A proline on a loop between two strands is the landmark of this site on a DUF559 domain-containing protein from unclassified Planctomycetota. The binder is an antibody Fv, numbered sequentially along each chain rather than by an antibody scheme. All structures and binding outcomes here are computed; none is measured.

Target sequence: MIKLLEQYLGSINESIYNKKRPRAEGTELITSVIQTFAKENQFGFEREVFLGLTRKTNDYKGLIDIIIIKPDGTRYAIEIDSSNKKWSLEKLIHAHNIGYVPVWIRWHTKIKIEIPKHINLINLIKGK

Starting design: VH: QVQLVQSGAEVKKPGSSVKVSCKASGGNFNRLLISWVRQAPGQGLEWMGGILPKSGSTNYAQKFQGRVTITADESSAYMELSSLRSEDTAVYYCATIDLRSPFNYFDYWGQGTLVTVSS VL: DIQMTQSPSTLSASVGDRVTITCRASQNINKVLAWYQQKPGKAPNLLIYKASTLHTGVPSRFSGSGSGTEFTLTISSLQPDDLATYYCQQTKGRYTFGQGTKVEVK

Modelled complex:
């Protein structure tokens, strides 16, 4: 699953770096490609899913950006970030602990924080 | 609440095929993962495969790949097992996972369908 | 695929006894494990999911523990209604079951 998803995202790698586009539009383009990926492979697709982790600082429910579900029952938790968000990694660690395959999709800025070993990285950061 | 009602018992000859049905009611069929699990007499439970009815996407256990076909319509799932052998004599269950739950577990089971394969 | 191994295969105990059943996974499954109870002629019933969370309506004498590769199901005080075969199942994907443990009364 992850290698094929990475191939899908490779087709739009240049278009997410349009300087006239807000970062939120780049994230939505990535999201739309993942939705197309799920539809074409007939996987389950859900957005903004609560897996039971509440952020201690403000009591907000931690929502996973995207869940992919395969017919064999395997579930993937996907976070899309343009920056080094430790909270996204905390959500992905939690997802891993309850049986999800955690995936971190990074674009835009360089990765400057340690990535836990169980988290699968899809790196869309240009060598700029 | 999901209820699963399966088709009746079957007696089959070696080399033939069987198709077992599983009718779901009382829930949203498109939010389920439907799996088939079999149990030979005196033996344990064995997952055969599953389907996401919304998309029609399937996955099969390696042991049954090439012999099993799982399909679905609007309210039912079907399991077809071909090239039957005496070792395929078993009770065949359908079971569901509600995909709204963040956790995988089979909380609803059909009553089971006995398939007997004999000469 | 992930292999699941249960022990013992058969267990004899008296009413009121503490009963423990062990399940081992061939690789780390974190806490992604369910326990089922099956009585003769009936479909399995879910007892526990997420290794230790009781399913709705399951008596509190049932408990589950473990993480990684080793898991246990415990019945704190065996009742006649608990005579059944118990199965563990990894629920990470491509589900596999333990071979079962039959619990009998002496």
């Amino acid at each position: 699953m992850i290698k094929l998803l990475e191939q899908y995202l490779g087709s739009i790698n240049e278009s997410i770096y349009n300087k006239k586009r807000p970062r939120a539009e780049g994230t939505e383009l990535i999201t739309s490609v993942i939705q197309t990926f799920a539809k074409e492979n007939q996987f389950g697709f859900e957005r903004e899913v609560f897996l039971g982790l509440t952020r201690k600082t403000n009591d907000y429910k931690g929502l996973i950006d995207i869940i992919i579900i395969k017919p064999d029952g395997t579930r993937y938790a996907i976070e899309i970030d343009s920056s080094n968000k430790k909270w996204s990694l905390e959500k992905l660690i939690h997802a891993h602990n309850i049986g999800y395959v955690p995936v971190w999709i990074r674009w835009h800025t360089k990765i400057k924080i340690e990535i836990p070993k169980h988290i699968n990285l899809i790196n869309l950061i240009k060598g700029k | 609440q999901v209820q699963l009602v399966q088709s009746g018992a079957e007696v089959k000859k070696p080399g033939s095929s069987v198709k077992v049905s599983c009718k779901a009611s009382g829930g949203n069929f498109n939010r389920l993962l439907i799996s088939w699990v079999r149990q030979a007499p005196g033996q344990g439970l064995e997952w055969m495969g599953g389907i996401l009815p919304k998309s029609g996407s399937t996955n099969y256990a390696q042991k049954f790949q090439g012999r099993v076909t799982i399909t679905a319509d609007e309210s039912s799932a079907y399991m077809e097992l071909s090239s039957l052998r005496s070792e395929d004599t078993a009770v065949y269950y359908c079971a569901t996972i509600d995909l709204r739950s963040p956790f995988n577990y089979f909380d609803y089971w059909g009553q089971g369908t006995l398939v007997t394969v004999s000469s | 695929d992930i292999q699941m191994t249960q022990s013992p295969s058969t267990l004899s105990a008296s009413v009121g006894d503490r009963v423990t059943i062990t399940c081992r996974a061939s690789q780390n499954i974190n806490k992604v494990l369910a326990w089922y109870q099956q009585k003769p002629g009936k479909a399995p019933n879910l007892l526990i999911y997420k290794a230790s969370t009781l399913h709705t309506g399951v008596p509190s004498r049932f408990s589950g523990s473990g993480s990684g590769t080793e898991f246990t199901l415990t019945i704190s005080s065996l009742q006649p209604d608990d005579l059944a075969t118990y199965y563990c199942q990894q629920t990470k994907g491509r589900y596999t079951f333990g071979q079962g443990t039959k619990v009998e009364v002496k």

At the start, heavy-chain CDR-H2 meets that proline, target Pro71, along with target Gln42. CDR-H3 reaches target Ile69, Arg75 and Ile98, while CDR-L1 lies by target His96 and Gly99. Each trial is compared with the working design, the best so far.

Trial 1 changes heavy-chain Ile97 to Asp and Ser101 to Tyr in CDR-H3. The isoleucine grazes target Arg75, and the serine's backbone hydrogen-bonds to it. Predicted binding is far weaker, and both changes are dropped. No reliable bound structure emerges, so contacts cannot explain the loss.

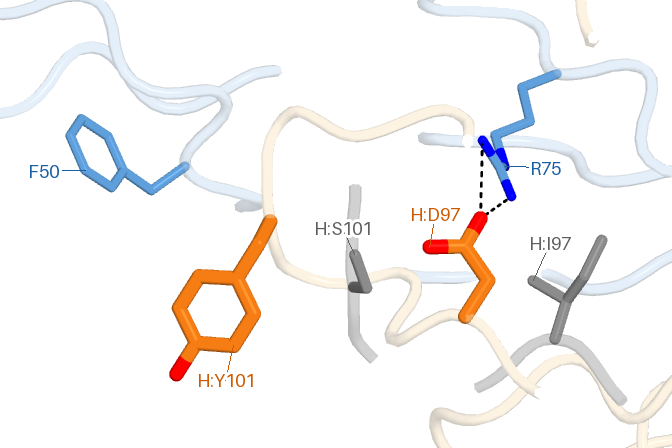
Heavy-chain Ile97 to Asp and Ser101 to Tyr near target Phe50 and Arg75, with old side chains gray, new ones orange and target residues blue. These views use one predicted model apiece and draw its polar contacts as dashes; the text counts only contacts that most of the models share.

Trial 2 changes light-chain Val32 to Ala in CDR-L1, where valine rests against target Gly99. This is predicted to boost binding greatly, and it enters the working design. Alanine only brushes target Asn97, Ile98 and Gly99, and light-chain Tyr95 leaves target Asp72. However, heavy-chain Arg100 gains a salt bridge to target Glu46, and the heavy-chain Asp98 backbone bonds to target Arg75. The smaller side chain probably lets CDR-H3 settle more closely.

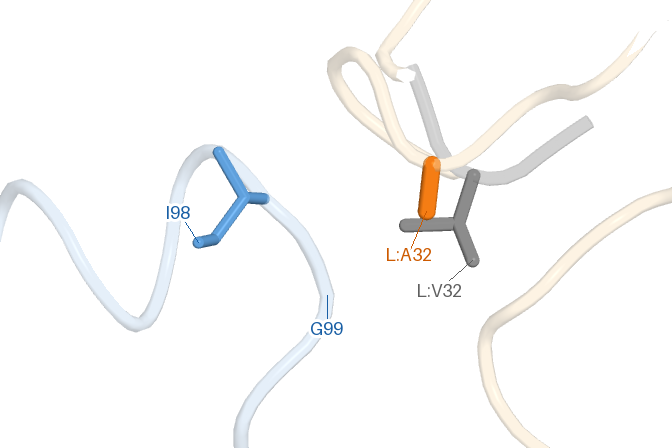
Light-chain Val32 to Ala beside target Ile98 and Gly99.

Trial 3 changes heavy-chain Pro102 to Leu and Asn104 to Asp in CDR-H3. The proline touches target Leu51 and bonds through its backbone to target Tyr100; the asparagine bonds to the target Gly73 backbone. The pair scores below the working design and is discarded. The binding pose shifts, with leucine on target Ile67 and Ile69, and aspartate against target Phe50 and salt-bridged to Lys61. The original residues may hold the loop in shape.

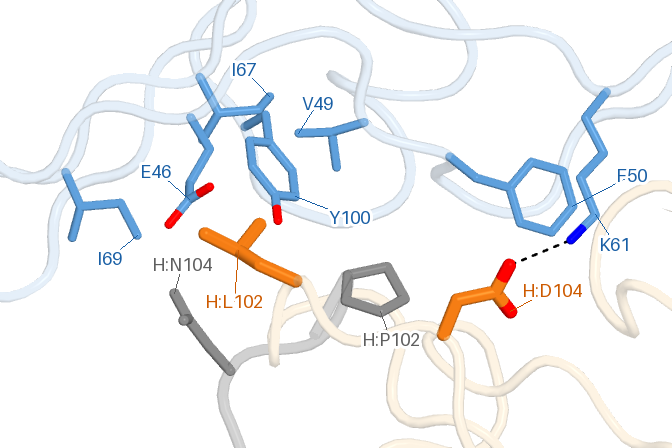
Heavy-chain Pro102 to Leu and Asn104 to Asp with target Phe50, Lys61, Ile67 and Ile69.

Trial 4 changes light-chain Tyr95 to Leu in CDR-L3, where the ring lies on target Gly73. The predicted effect is negative, so tyrosine stays. Leucine hardly reaches target Asp72, and light-chain Arg94 loses its backbone hydrogen bond to that residue. Contacts gained elsewhere do not compensate, suggesting that the ring braces this loop.

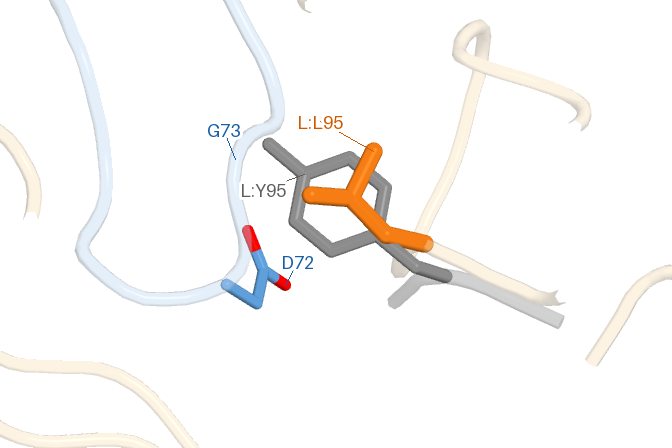
Light-chain Tyr95 to Leu by target Asp72 and Gly73.

Trial 5 changes heavy-chain Leu99 to Phe and Ser101 to Leu. In CDR-H3, the old leucine contacts target Ile69 and the serine backbone bonds to target Arg75. Together they are predicted to weaken binding, and neither is kept. Both contacts survive, and phenylalanine adds a backbone bond to target Arg75, leaving the decline unexplained.

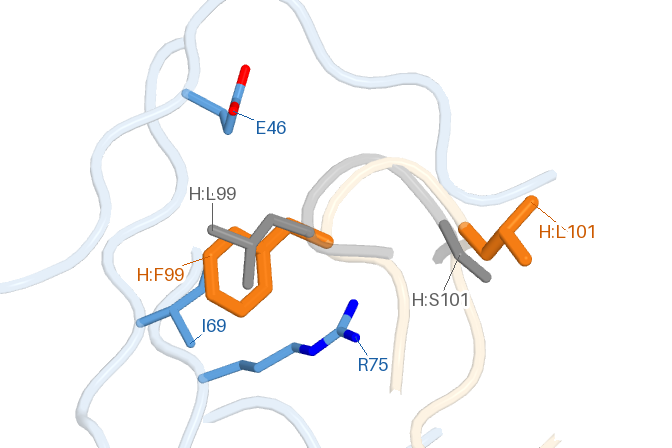
Heavy-chain Leu99 to Phe and Ser101 to Leu near target Glu46, Ile69 and Arg75.

Trial 6 changes heavy-chain Leu99 to Tyr and light-chain Lys31 to Ile. The leucine sits on target Ile69, while the CDR-L1 lysine shares a backbone hydrogen bond with target Asn97. Predicted binding is stronger, and both are carried forward. Tyrosine spans target Gly44, Glu46 and Ile69, and its backbone bonds to target Arg75. Isoleucine retains the lysine's bond and nestles against target Asn97 and Ile98. Broader packing at either position could account for the gain.

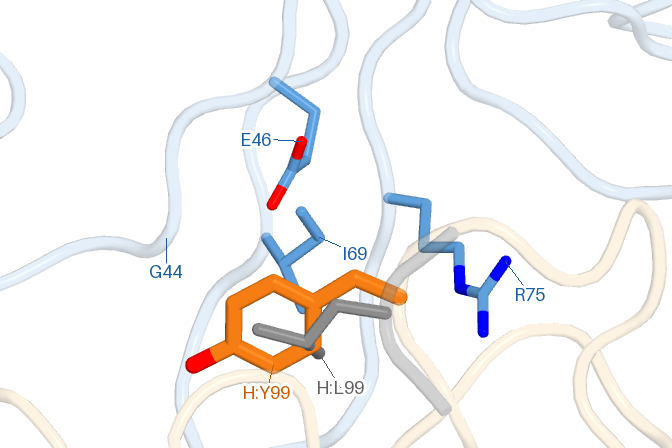
Heavy-chain Leu99 to Tyr with target Gly44, Glu46, Ile69 and Arg75.

Trial 7 changes heavy-chain Asn59 to Tyr and light-chain Tyr95 to Leu. The CDR-H2 asparagine meets target Pro71 and Asp72, and the old tyrosine covers target Gly73. This is predicted to diminish binding and is set aside. The new tyrosine keeps the asparagine's partners, but leucine makes little contact and light-chain Arg94 again loses its backbone bond. As in trial 4, the leucine may be responsible.

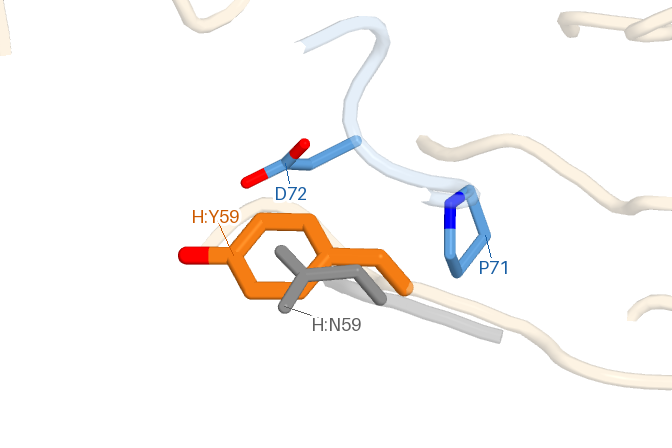
Heavy-chain Asn59 to Tyr beside target Pro71 and Asp72.

Trial 8 changes light-chain Ile31 to Thr and Tyr95 to Phe. The isoleucine touches target Asn97 and Ile98, the tyrosine target Gly73. Predicted binding is about level, so the working design stands. Threonine trades packing for hydrogen bonds to target Asn97, and phenylalanine still covers target Gly73, suggesting that the tyrosine hydroxyl is dispensable.

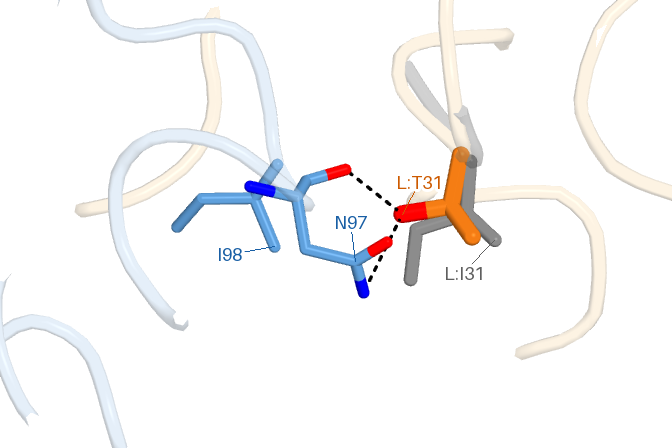
Light-chain Ile31 to Thr by target Asn97 and Ile98.

Trial 9 changes heavy-chain Ser101 to Asn and Phe103 to Tyr in CDR-H3. The serine backbone bonds to target Arg75, and the phenylalanine leans on target Ile98. The pair scores above the working design, and both are adopted. The new residues make the same contacts, which reveal neither the cause nor which change matters.

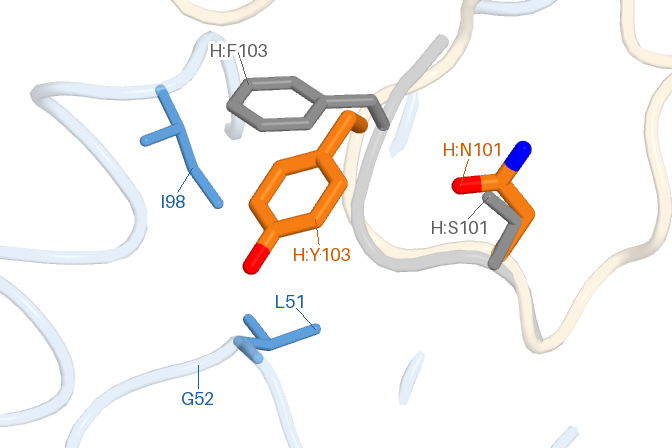
Heavy-chain Ser101 to Asn and Phe103 to Tyr with target Leu51, Gly52 and Ile98.

Trial 10 changes heavy-chain Asp98 to Gly and light-chain Ala32 to Leu. The CDR-H3 aspartate's backbone bonds to target Arg75, while the alanine skims target Asn97 through Gly99. Predicted binding is weaker, and both are rejected. Leucine presses on target Ile98 and Gly99, but glycine has no lasting contact and heavy-chain Tyr99 loses its bond to target Arg75. Added bulk or a looser CDR-H3 may outweigh a new salt bridge from heavy-chain Arg31 to target Glu46.

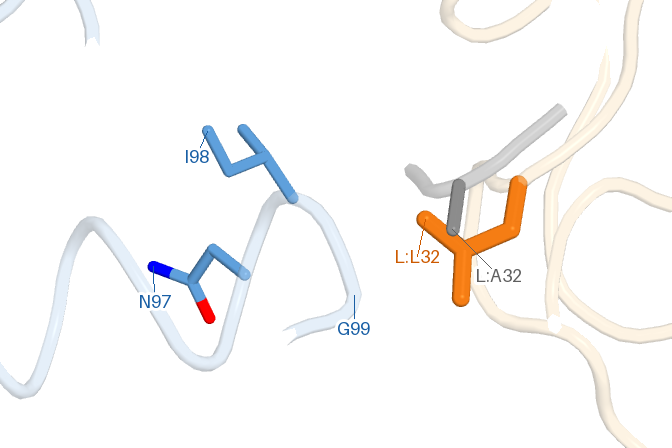
Light-chain Ala32 to Leu near target Asn97, Ile98 and Gly99.

Trial 11 changes heavy-chain Ile97 to Thr, at a position in glancing contact with target Arg75. The predicted effect is neutral, and isoleucine remains. Threonine's contact is equally faint, so this side chain probably contributes little directly.

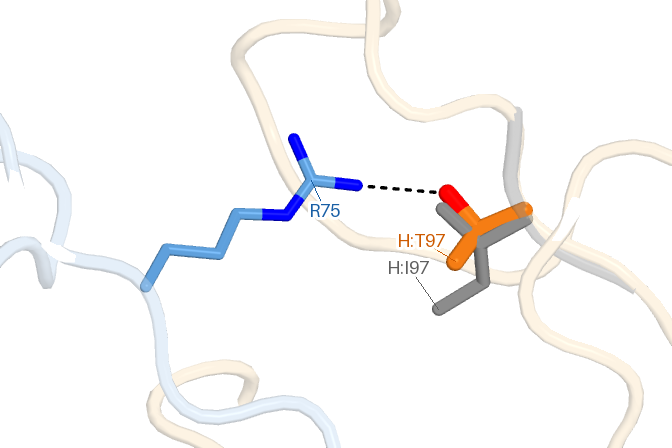
Heavy-chain Ile97 to Thr beside target Arg75.

Trial 12 changes heavy-chain Tyr103 to His and light-chain Arg94 to Tyr. The old tyrosine rests on target Ile98; the CDR-L3 arginine lies against target Asp72, their backbones hydrogen-bonded. The variant scores far below the working design and is dropped. The new tyrosine preserves the arginine's contacts, but histidine only grazes target Arg75 and Ile98. Lost hydrophobic packing, or lost positive charge beside the aspartate, could be the cause.

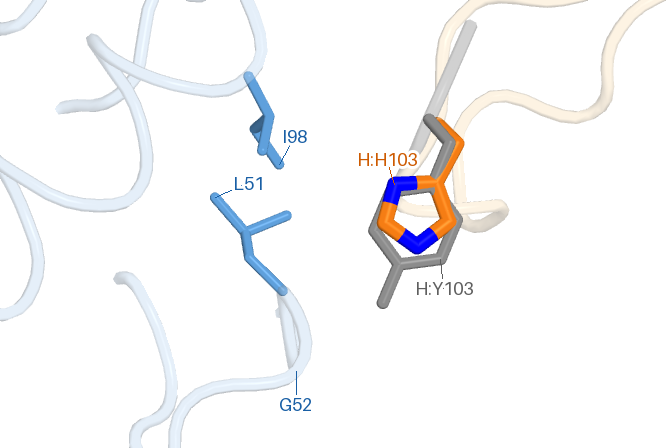
Heavy-chain Tyr103 to His with target Leu51, Gly52 and Ile98.

Trial 13 changes heavy-chain Gly50 to Lys in CDR-H2, where glycine just reaches target Pro71. This is predicted to weaken binding sharply, so glycine stays. The antibody can no longer be placed reliably on the target. There is probably no room here for a long, charged side chain.

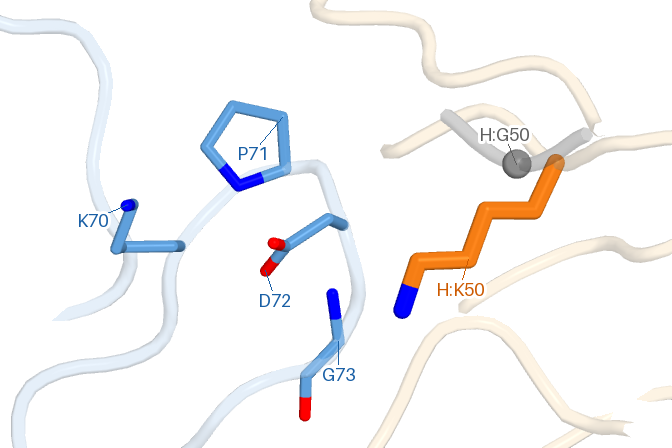
Heavy-chain Gly50 to Lys near target Lys70, Pro71, Asp72 and Gly73.

Trial 14 changes heavy-chain Thr58 to Ala and light-chain Ile31 to Asn. The CDR-H2 threonine brushes target Pro71, and the isoleucine contacts target Asn97 and Ile98. Predicted binding hardly moves, and neither is kept. Alanine stays peripheral, while asparagine loses the packing but keeps the backbone bond to target Asn97, hinting that this packing is not essential.

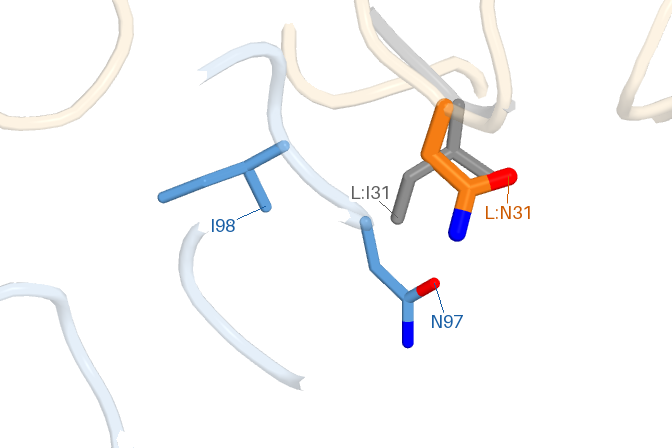
Light-chain Ile31 to Asn by target Asn97 and Ile98.

Trial 15 changes heavy-chain Ser55 to His in CDR-H2, where serine touches and hydrogen-bonds to target Gln42. It scores about even with the working design, which is retained. Histidine keeps the backbone bond but moves its side-chain bond to the backbone of target Phe43, which it also touches, apparently an even exchange.

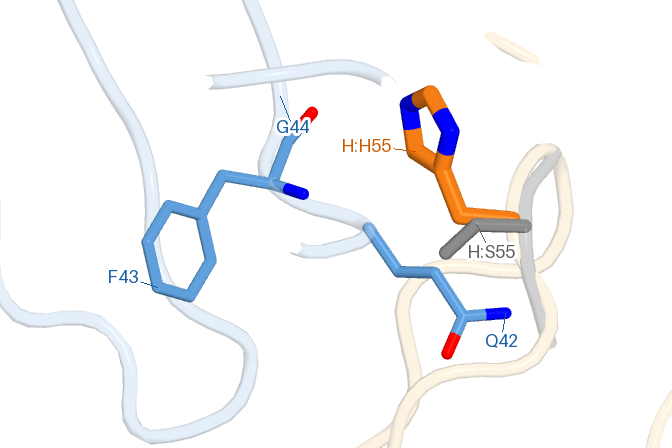
Heavy-chain Ser55 to His with target Gln42, Phe43 and Gly44.

Trial 16 changes light-chain Ala32 to Asn and Tyr95 to His. The alanine lightly touches target Asn97 through Gly99, and the tyrosine lies on target Gly73. The predicted effect is strongly negative, and both are discarded. Asparagine bonds to the backbones of target Asn97 and Gly99, but histidine makes scant contact, light-chain Asn30 loses its bond to the target His96 backbone, and CDR-H3 loses packing on target Glu46 and Arg75. Crowding by asparagine and the smaller ring may both contribute.

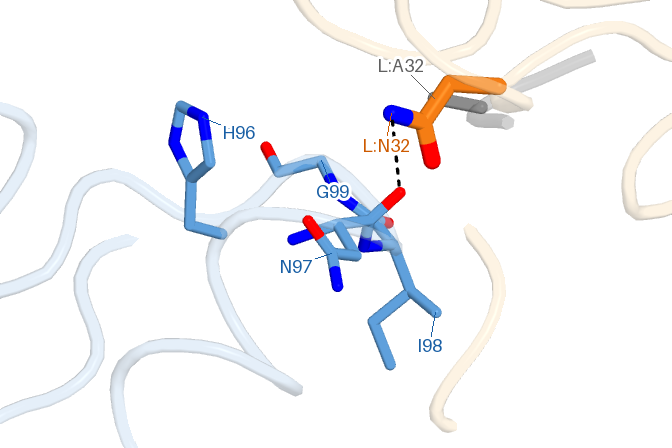
Light-chain Ala32 to Asn beside target His96, Asn97, Ile98 and Gly99.

The best design overall comes from trial 9 and has far stronger predicted binding than the start, with a confidently modelled interface. It carries light-chain Lys31 to Ile and Val32 to Ala, plus heavy-chain Leu99 to Tyr, Ser101 to Asn and Phe103 to Tyr.

Final design: VH: QVQLVQSGAEVKKPGSSVKVSCKASGGNFNRLLISWVRQAPGQGLEWMGGILPKSGSTNYAQKFQGRVTITADESSAYMELSSLRSEDTAVYYCATIDYRNPYNYFDYWGQGTLVTVSS VL: DIQMTQSPSTLSASVGDRVTITCRASQNINIALAWYQQKPGKAPNLLIYKASTLHTGVPSRFSGSGSGTEFTLTISSLQPDDLATYYCQQTKGRYTFGQGTKVEVK

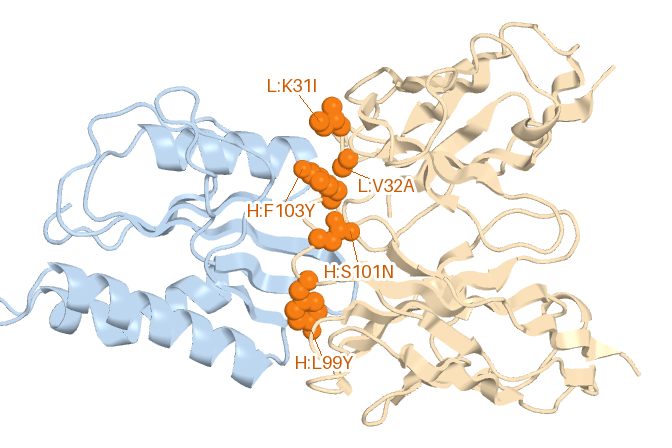
The whole final complex, with the target pale blue, the binder pale orange and side chains that differ from the start as orange spheres.

Against this target, the predictions favor a heavy-chain CDR-H3 with Tyr99 across target Gly44, Glu46 and Ile69, Arg100 paired with target Glu46, Tyr103 on target Ile98, and backbone hydrogen bonds to target Arg75. They lean toward a compact polar residue at heavy-chain 101 and toward keeping heavy-chain Asp98, Pro102 and Asn104 and light-chain Arg94, though those positions change only in pairs. Around target Pro71 through Gly73, they favor glycine at heavy-chain 50 and a six-membered aromatic ring at light-chain 95, with CDR-H2 hydrogen-bonding near target Gln42. The clearest single gain comes from a small side chain, alanine, at light-chain 32. Light-chain 31 and heavy-chain 55 and 58 appear tolerant. The predictions disfavor bulk at light-chain 32, lysine at heavy-chain 50 and leucine at light-chain 95, and new contacts alone do not ensure stronger predicted binding.